Biochemist: How does a binder grip a surface crowded with carboxylates, which are costly to pull out of water and leave only scattered hydrophobic footholds? That is the problem at this site on a 4Fe-4S ferredoxin-type domain-containing protein.

The target sequence is: MDTQFNHENDLQNCVDADYVTLNGFSFCTRHGLEVCEKCPIDSISDNNSKIEEMLTEKLSEEEIEKKWKGDSRSPFSVTKQWTRVGSGKPGCLEHKTVACPECFNWGDKILSDIQGKKKTKRAARKGKDKSNTRLE

The starting minibinder, of 92 residues, is: SLLRELERLIDRLERLVQDILNNFDEILRVIRQIIELLRRMGRRLPNGFEKPFVIYRKIRRRIKAGGSKRQVRTFRDMFQRKVDNLRRFIRQ

Predicted complex (target, then binder):
């Protein structure tokens, strides 16, 4: 029957000719850009609204006010491929998962940067590990 | 003229956006008027202009239920950016 009333989930994960929304973040469909002069599209403020919702759940207002850049941040782009999955919604190509938290993780990256979680695998791999190192 | 009417609606939208919680329903009405006027003028809408406004009712409910002053400021800035982009669009 008519199942069109769950608008929030549909709006957070949708594809049309002009833009795609992946885990709440919107980009132009053709170029995967958050801000695109050619389409044109400018989704930075809409995506910031999603980010601030996430930040408010985890951070104090003081931390957000001091560390969150808002519209001054660099624009995002789509770096992980997506495809329509069984529901017609966009899922990550690698996991076939709508709203995949690993592939569509722009909000988590912002949160980690603000919280100072800089323990990336790259930094750990470059650093010396006393238990495993044999450097001469 | 249609262009002057459009400019007045955009100016009205900008004023309404400054108090988004109290003006939200009127903001939506003005946005629809702008969309209709652009259509009558034979102008294309900027891509994605109207889609974010569809979700704003859910955002308003969330803010009224417990949103902070910062969240209200964020939505005001988001609408202001839409106004600024629209003005650039119609000047081309």
């Amino acid at each position: 029957m008519d199942t069109q009333f769950n608008h929030e989930n549909d709006l957070q994960n949708c594809v049309d000719a002009d833009y795609v929304t992946l885990n709440g973040f919107s980009f132009c469909t053709r170029h995967g850009l958050e801000v695109c002069e050619k389409c044109p599209i400018d989704s930075i403020s809409d995506n910031n609204s999603k980010i601030e919702e996430m930040l408010t759940e985890k951070l104090s207002e003081e931390e957000i006010e001091k560390k969150w850049k808002g519209d001054s941040r660099s624009p995002f782009s789509v770096t992980k491929q997506w495809t329509r999955v069984g529901s017609g919604k966009p899922g990550c190509l690698e996991h076939k998962t709508v709203a995949c938290p690993e592939c569509f993780n722009w909000g988590d990256k912002i949160l980690s940067d603000i919280q100072g979680k800089k323990k990336t695998k790259r930094a750990a791999r470059k650093g010396k590990d006393k238990s495993n190192t044999r450097l001469e | 003229s249609l262009l002057r009417e459009l400019e007045r609606l955009i100016d009205r939208l900008e004023r309404l956006v400054q108090d988004i919680l109290n003006n939200f329903d009127e903001i939506l009405r003005v946005i629809r008027q702008i969309i209709e006027l652009l259509r009558r003028m034979g102008r294309r809408l900027p891509n994605g202009f109207e889609k974010p406004f569809v979700i704003y009712r859910k955002i308003r409910r969330r803010i009224k239920a417990g949103g902070s002053k910062r969240q209200v400021r964020t939505f005001r800035d988001m609408f202001q950016r839409k106004v600024d982009n629209l003005r650039r669009f119609i000047r081309q």

Structural biologist: All the structures and changes in binding here come from computation, not measurement. Each mutant is compared with the parent sequence, meaning the best design so far.

Biochemist: What does Phe53Ala do in the binder's third helix?

Structural biologist: It ranks lower. Phe53 has no steady contact with the target, yet the mutant has no reliable binding pose. The contacts don't explain this.

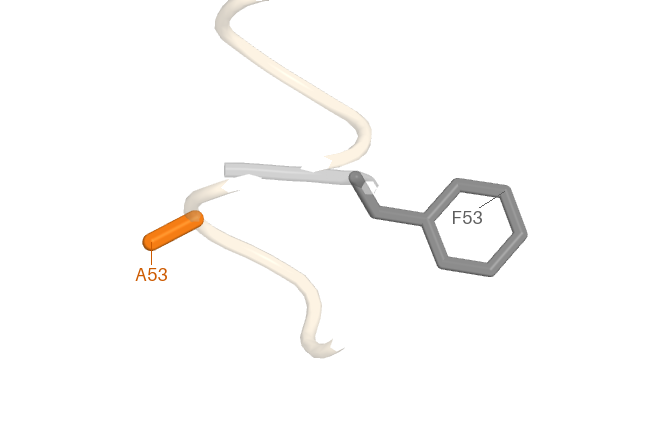
Phe53Ala laid onto the parent pose, with the old side chain gray and the new one orange; target residues, blue in close-ups, are too distant to draw here. Only one of the repeated predictions is pictured each time, with dashes for its possible hydrogen bonds; only those that persist from model to model count as bonds in the text.

Biochemist: And Phe75Met, in the fourth helix?

Structural biologist: Lower too. Phe75 only grazes the target's Ser49, and with methionine the binder's placement becomes uncertain. The ring may help support the binder's own fold.

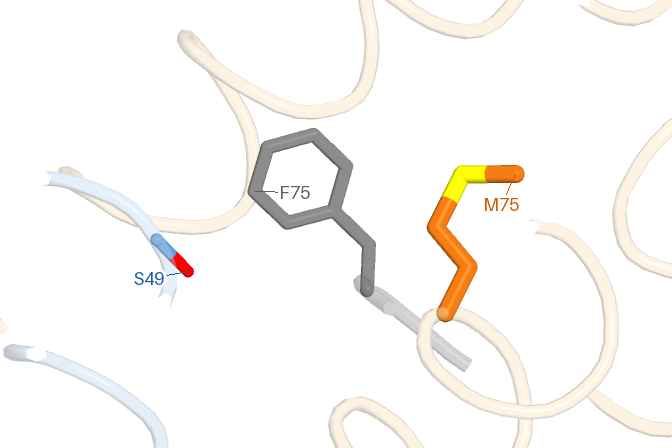
Phe75Met beside target Ser49.

Biochemist: What about Arg73Ile, on the same helix?

Structural biologist: That mutant ranks far lower. Arg73 forms a salt bridge with the target's Glu65, which isoleucine cannot do, and no convincing complex emerges. The charge pair probably helps anchor the helix.

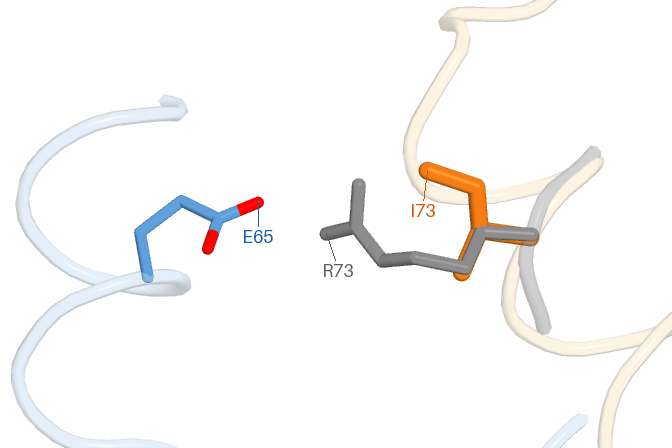
Arg73Ile laid onto the parent pose, with target Glu65.

Biochemist: How does the loop swap Asn47Arg fare?

Structural biologist: It ranks lower. Asn47 just brushes the target's Ile41, and the arginine version has no clear pose. Extra positive charge apparently needs the right location, even against an acidic surface.

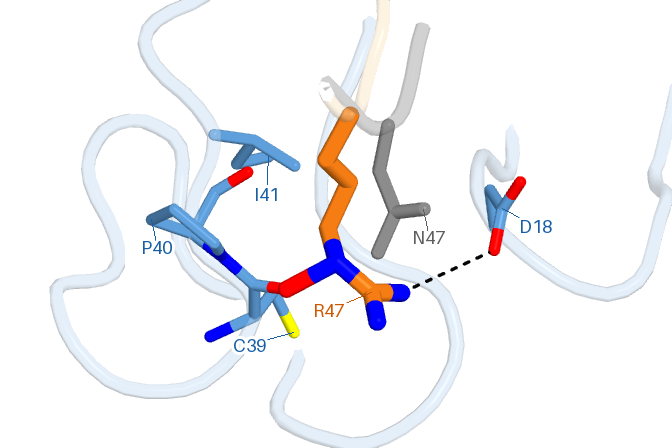
Asn47Arg with target Asp18, Cys39, Pro40 and Ile41.

Biochemist: And next door, Gly48Leu?

Structural biologist: The ranking is essentially unchanged. A glancing contact with the target's Tyr19 gives way to one with Pro40, and the pose shifts. Binder Asn47 gains a hydrogen bond to target Asp16, binder Lys51 gains one to the backbone of target Gly24, and binder Ile55 meets target Ser49. They bring no net benefit, so the parent sequence stays.

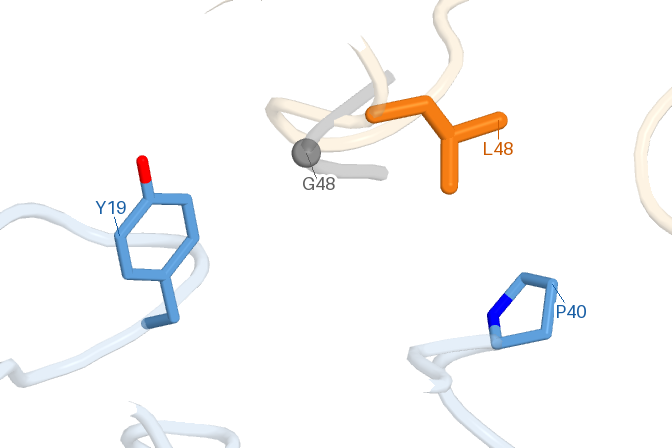
Gly48Leu with target Tyr19 and Pro40.

Biochemist: What happens with Arg70Tyr, in the fourth helix?

Structural biologist: It ranks far lower. Arg70 bridges the target's Glu52 and Glu61 while lying against Ile64. Tyrosine offers a ring and a hydroxyl but no positive charge, a likely reason the mutant finds no dependable fit.

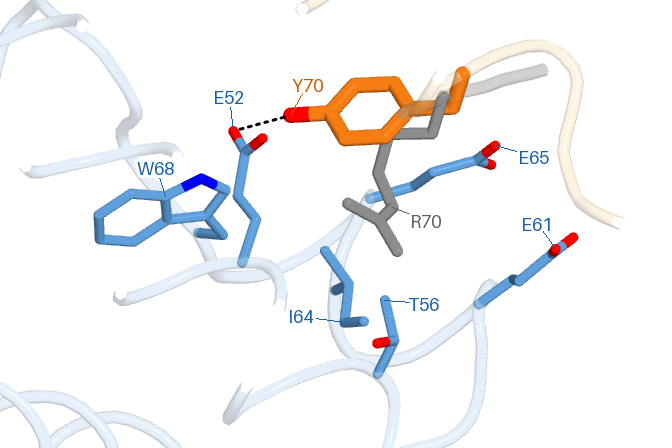
Arg70Tyr among target Glu52, Thr56, Glu61, Ile64, Glu65 and Trp68.

Biochemist: And its neighbour, Gln71Ser?

Structural biologist: This one ranks lower. Gln71 only skims the target's Glu52 and Thr56, but with the shorter serine the pose is unresolved. Such faint contacts hardly account for that.

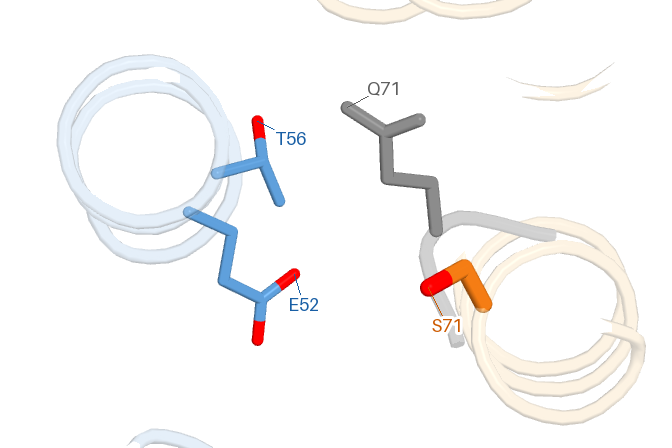
Gln71Ser with target Glu52 and Thr56.

Biochemist: Further along that helix, how does Arg81Lys do?

Structural biologist: Lysine ranks lower. Arg81 pairs with the target's Asp42 and Asp71 and rests against Asp42 and Ile44, whereas the mutant cannot be placed reliably. Lysine keeps the charge, but its amine probably spans two carboxylates less well than arginine's broad guanidinium group.

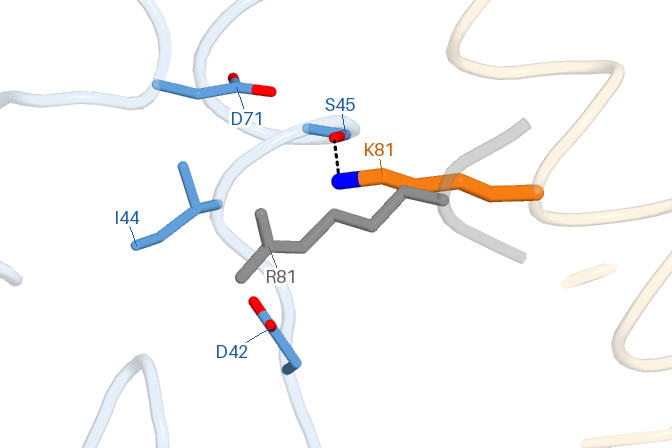
Arg81Lys with target Asp42, Ile44, Ser45 and Asp71.

Biochemist: What about Arg70Lys?

Structural biologist: Far lower, with no trustworthy pose. Since lysine and tyrosine both fall short, linking the target's Glu52 and Glu61 seems to take arginine's reach and hydrogen-bonding geometry as well as its charge.

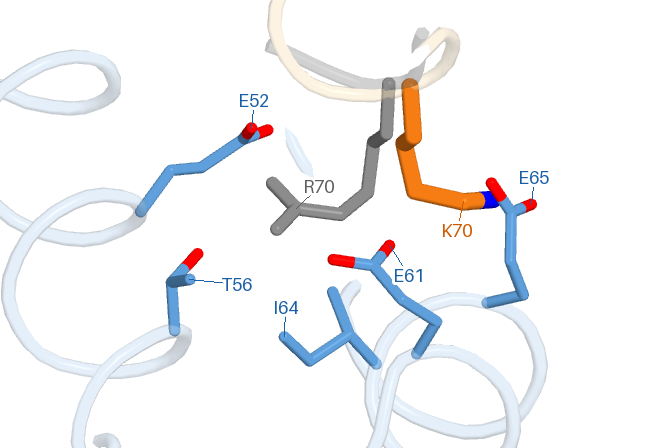
Arg70Lys laid onto the parent pose, with target Glu52, Thr56, Glu61, Ile64 and Glu65.

Biochemist: And Arg81Leu?

Structural biologist: It ranks far lower, and the complex is poorly defined. Leucine might still cover the target's Ile44, but offers Asp42 and Asp71 no partner. That could explain why it costs more than lysine.

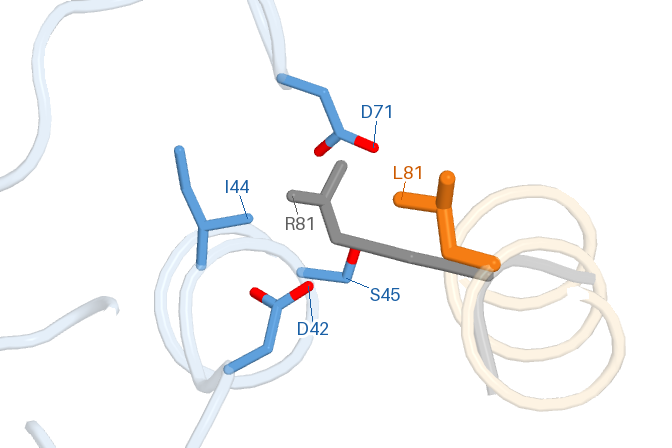
Arg81Leu laid onto the parent pose, with target Asp42, Ile44, Ser45 and Asp71.

Biochemist: In the third helix, what comes of Arg62Met?

Structural biologist: The mutant ranks lower. Arg62 both leans on the target's Glu53 and forms a salt bridge with it. Methionine is long and flexible but neutral, and its uncertain pose suggests that packing alone is insufficient here.

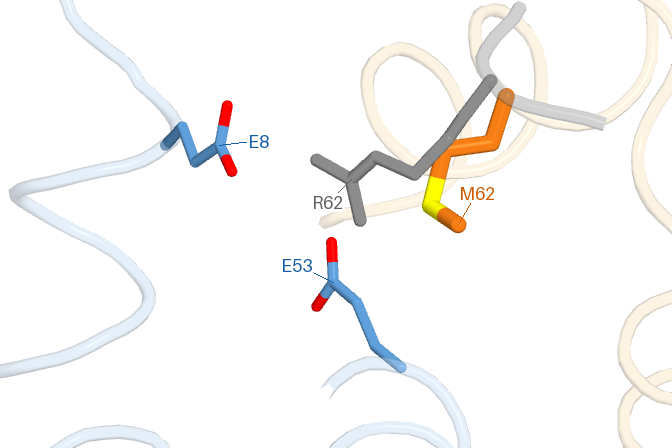
Arg62Met laid onto the parent pose, with target Glu8 and Glu53.

Biochemist: How about Lys51Leu, in the loop?

Structural biologist: It ranks higher and becomes the parent sequence. Both side chains sit against the target's Tyr19. Lysine has no salt bridge there, so leucine plausibly covers the aromatic ring without the cost of partly burying a charge.

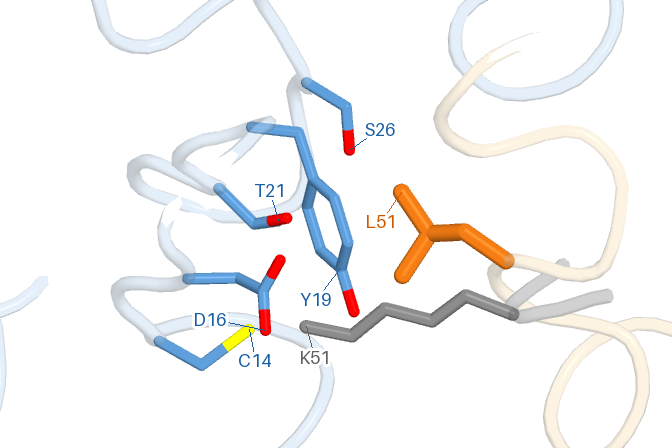
Lys51Leu with target Cys14, Asp16, Tyr19, Thr21 and Ser26.

Biochemist: With Leu51 in place, what does Asn47Arg do?

Structural biologist: Now it ranks far lower. Asn47 lightly touches the target's Pro40 and Ile41, and arginine again leaves the placement in doubt. In both backgrounds, the loop may accommodate a small amide better than a long cation.

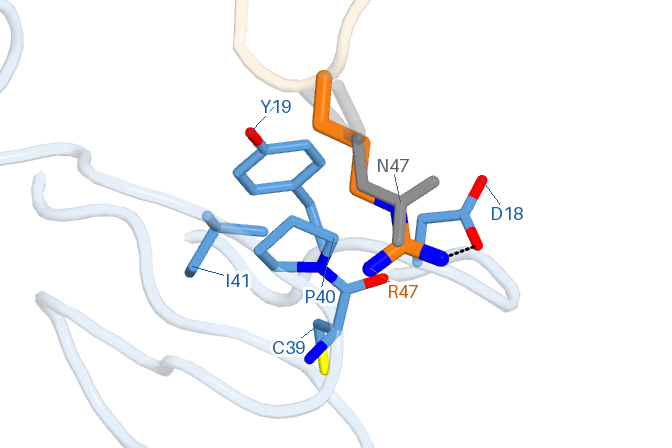
Asn47Arg with target Asp18, Tyr19, Cys39, Pro40 and Ile41.

Biochemist: And Glu50Phe, in the same loop?

Structural biologist: That ranks far higher and is carried forward. Neither residue contacts the target steadily, but binder Pro46 now settles against target Asp18 and Pro40, and the backbone of binder Asn47 hydrogen-bonds to that aspartate. The effect looks indirect: phenylalanine may reshape the loop, and losing a negative charge may ease repulsion from the target.

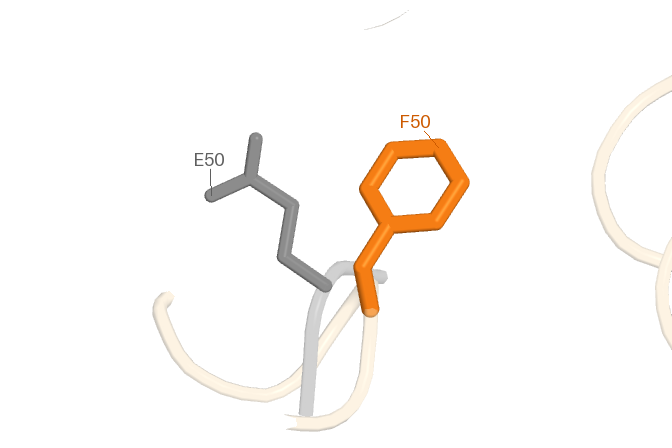
Glu50Phe, with no target residue near enough to draw.

Biochemist: What about Asn85Glu, in the fourth helix?

Structural biologist: It falls far lower. Asn85 sits against the target's Asp42 and hydrogen-bonds to it. Glutamate would replace a hydrogen-bond donor with a like charge, which probably explains why no firm pose appears.

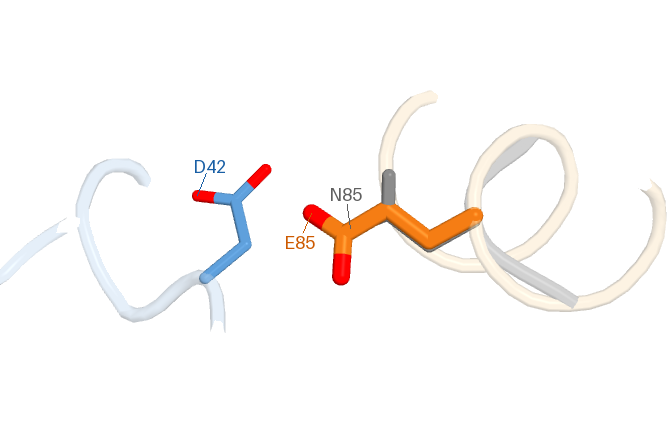
Asn85Glu laid onto the parent pose, with target Asp42.

Biochemist: And Val54Met, in the third?

Structural biologist: Also far lower. Val54 makes only marginal contact with the target's Leu11, and the mutant's docking is unclear. A longer side chain might crowd this spot, though the contacts don't establish that.

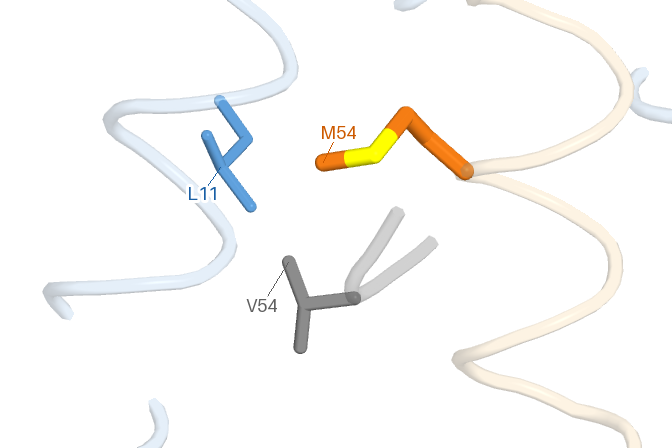
Val54Met laid onto the parent pose, with target Leu11.

Biochemist: How does Met78Gln fare, in the fourth helix?

Structural biologist: Glutamine ranks far lower. Met78 lies across the target's Ser45 and Asp46, while the mutant lacks a credible pose. Although similar in size, an amide presumably costs more to take out of water than methionine's thioether.

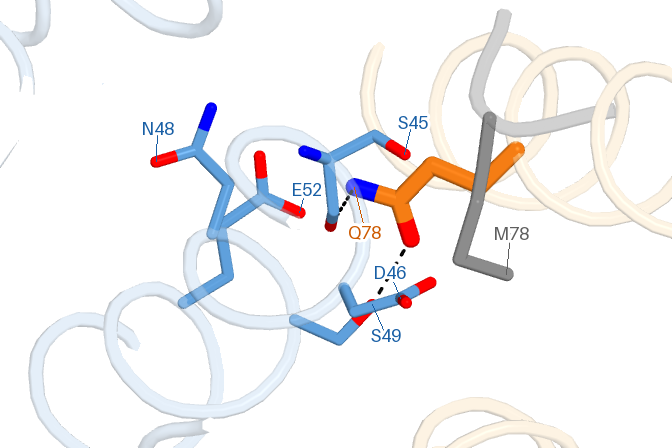
Met78Gln with target Ser45, Asp46, Asn48, Ser49 and Glu52.

Biochemist: What does Arg81His do?

Structural biologist: It ranks far lower, without a settled pose. Histidine is shorter and mostly neutral, so it is unlikely to bridge the target's Asp42 and Asp71. Together with lysine and leucine, it suggests that both charge and shape matter.

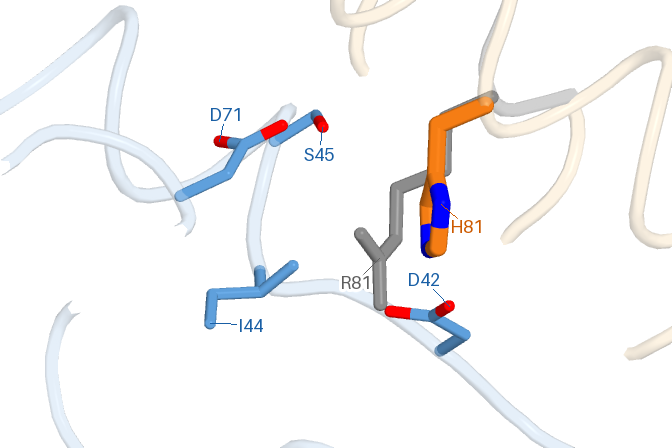
Arg81His laid onto the parent pose, with target Asp42, Ile44, Ser45 and Asp71.

Biochemist: And Phe53Ala, on the parent sequence carrying Phe50 and Leu51?

Structural biologist: This time it ranks higher and is kept. Position 53 still has no steady target contact, but binder Tyr56 now presses against target Asp46. Perhaps removing the ring lets the helix settle once the nearby loop has other hydrophobic residues. The same swap can thus have opposite effects in different backgrounds.

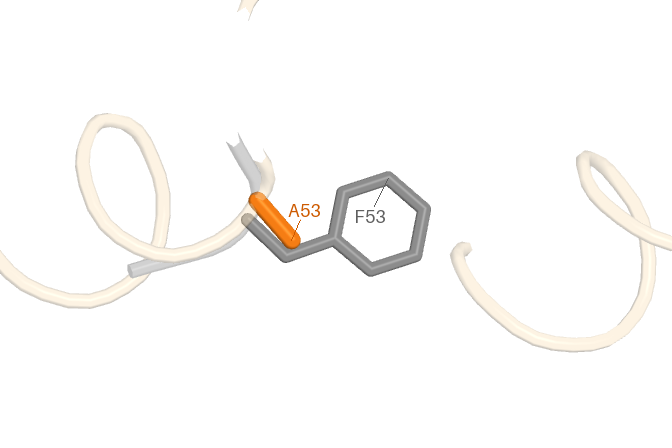
Phe53Ala, with no target residue near enough to draw.

Biochemist: Which design is best overall?

Structural biologist: Glu50Phe+Lys51Leu+Phe53Ala, which ranks far higher than the start and has a confidently predicted interface.

Its sequence is: SLLRELERLIDRLERLVQDILNNFDEILRVIRQIIELLRRMGRRLPNGFFLPAVIYRKIRRRIKAGGSKRQVRTFRDMFQRKVDNLRRFIRQ

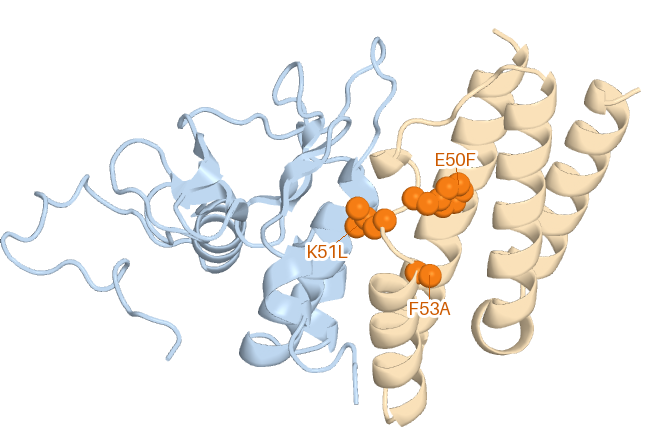
The final complex, with the target pale blue, the binder pale orange and the side chains of Glu50Phe+Lys51Leu+Phe53Ala as orange spheres.

Biochemist: So what does this target want from a binder?

Structural biologist: The predictions favor arginines placed to meet its carboxylates: Arg70 with target Glu52 and Glu61, Arg81 with target Asp42 and Asp71, Arg73 with target Glu65, and Arg62 with target Glu53. They also favor a neutral hydrogen-bond donor at 85 facing target Asp42, methionine at 78 over target Ser45, and leucine at 51 against target Tyr19. Asparagine suits position 47, where it ends up hydrogen-bonding to target Asp16 and Asp18. Binder Arg44, Lys58 and Lys82 add modelled salt bridges, and Pro52 and Ile55 cover target Leu11, though no swap tests these.

Away from direct contact, the predictions prefer Phe50, with Ala53 helping only in the altered loop background, and they favor keeping Gln71 and Phe75. They argue against neutral replacements for the four anchoring arginines, even lysine at 70 or 81, an acid at 85, an amide at 78, arginine at 47 and methionine at 54.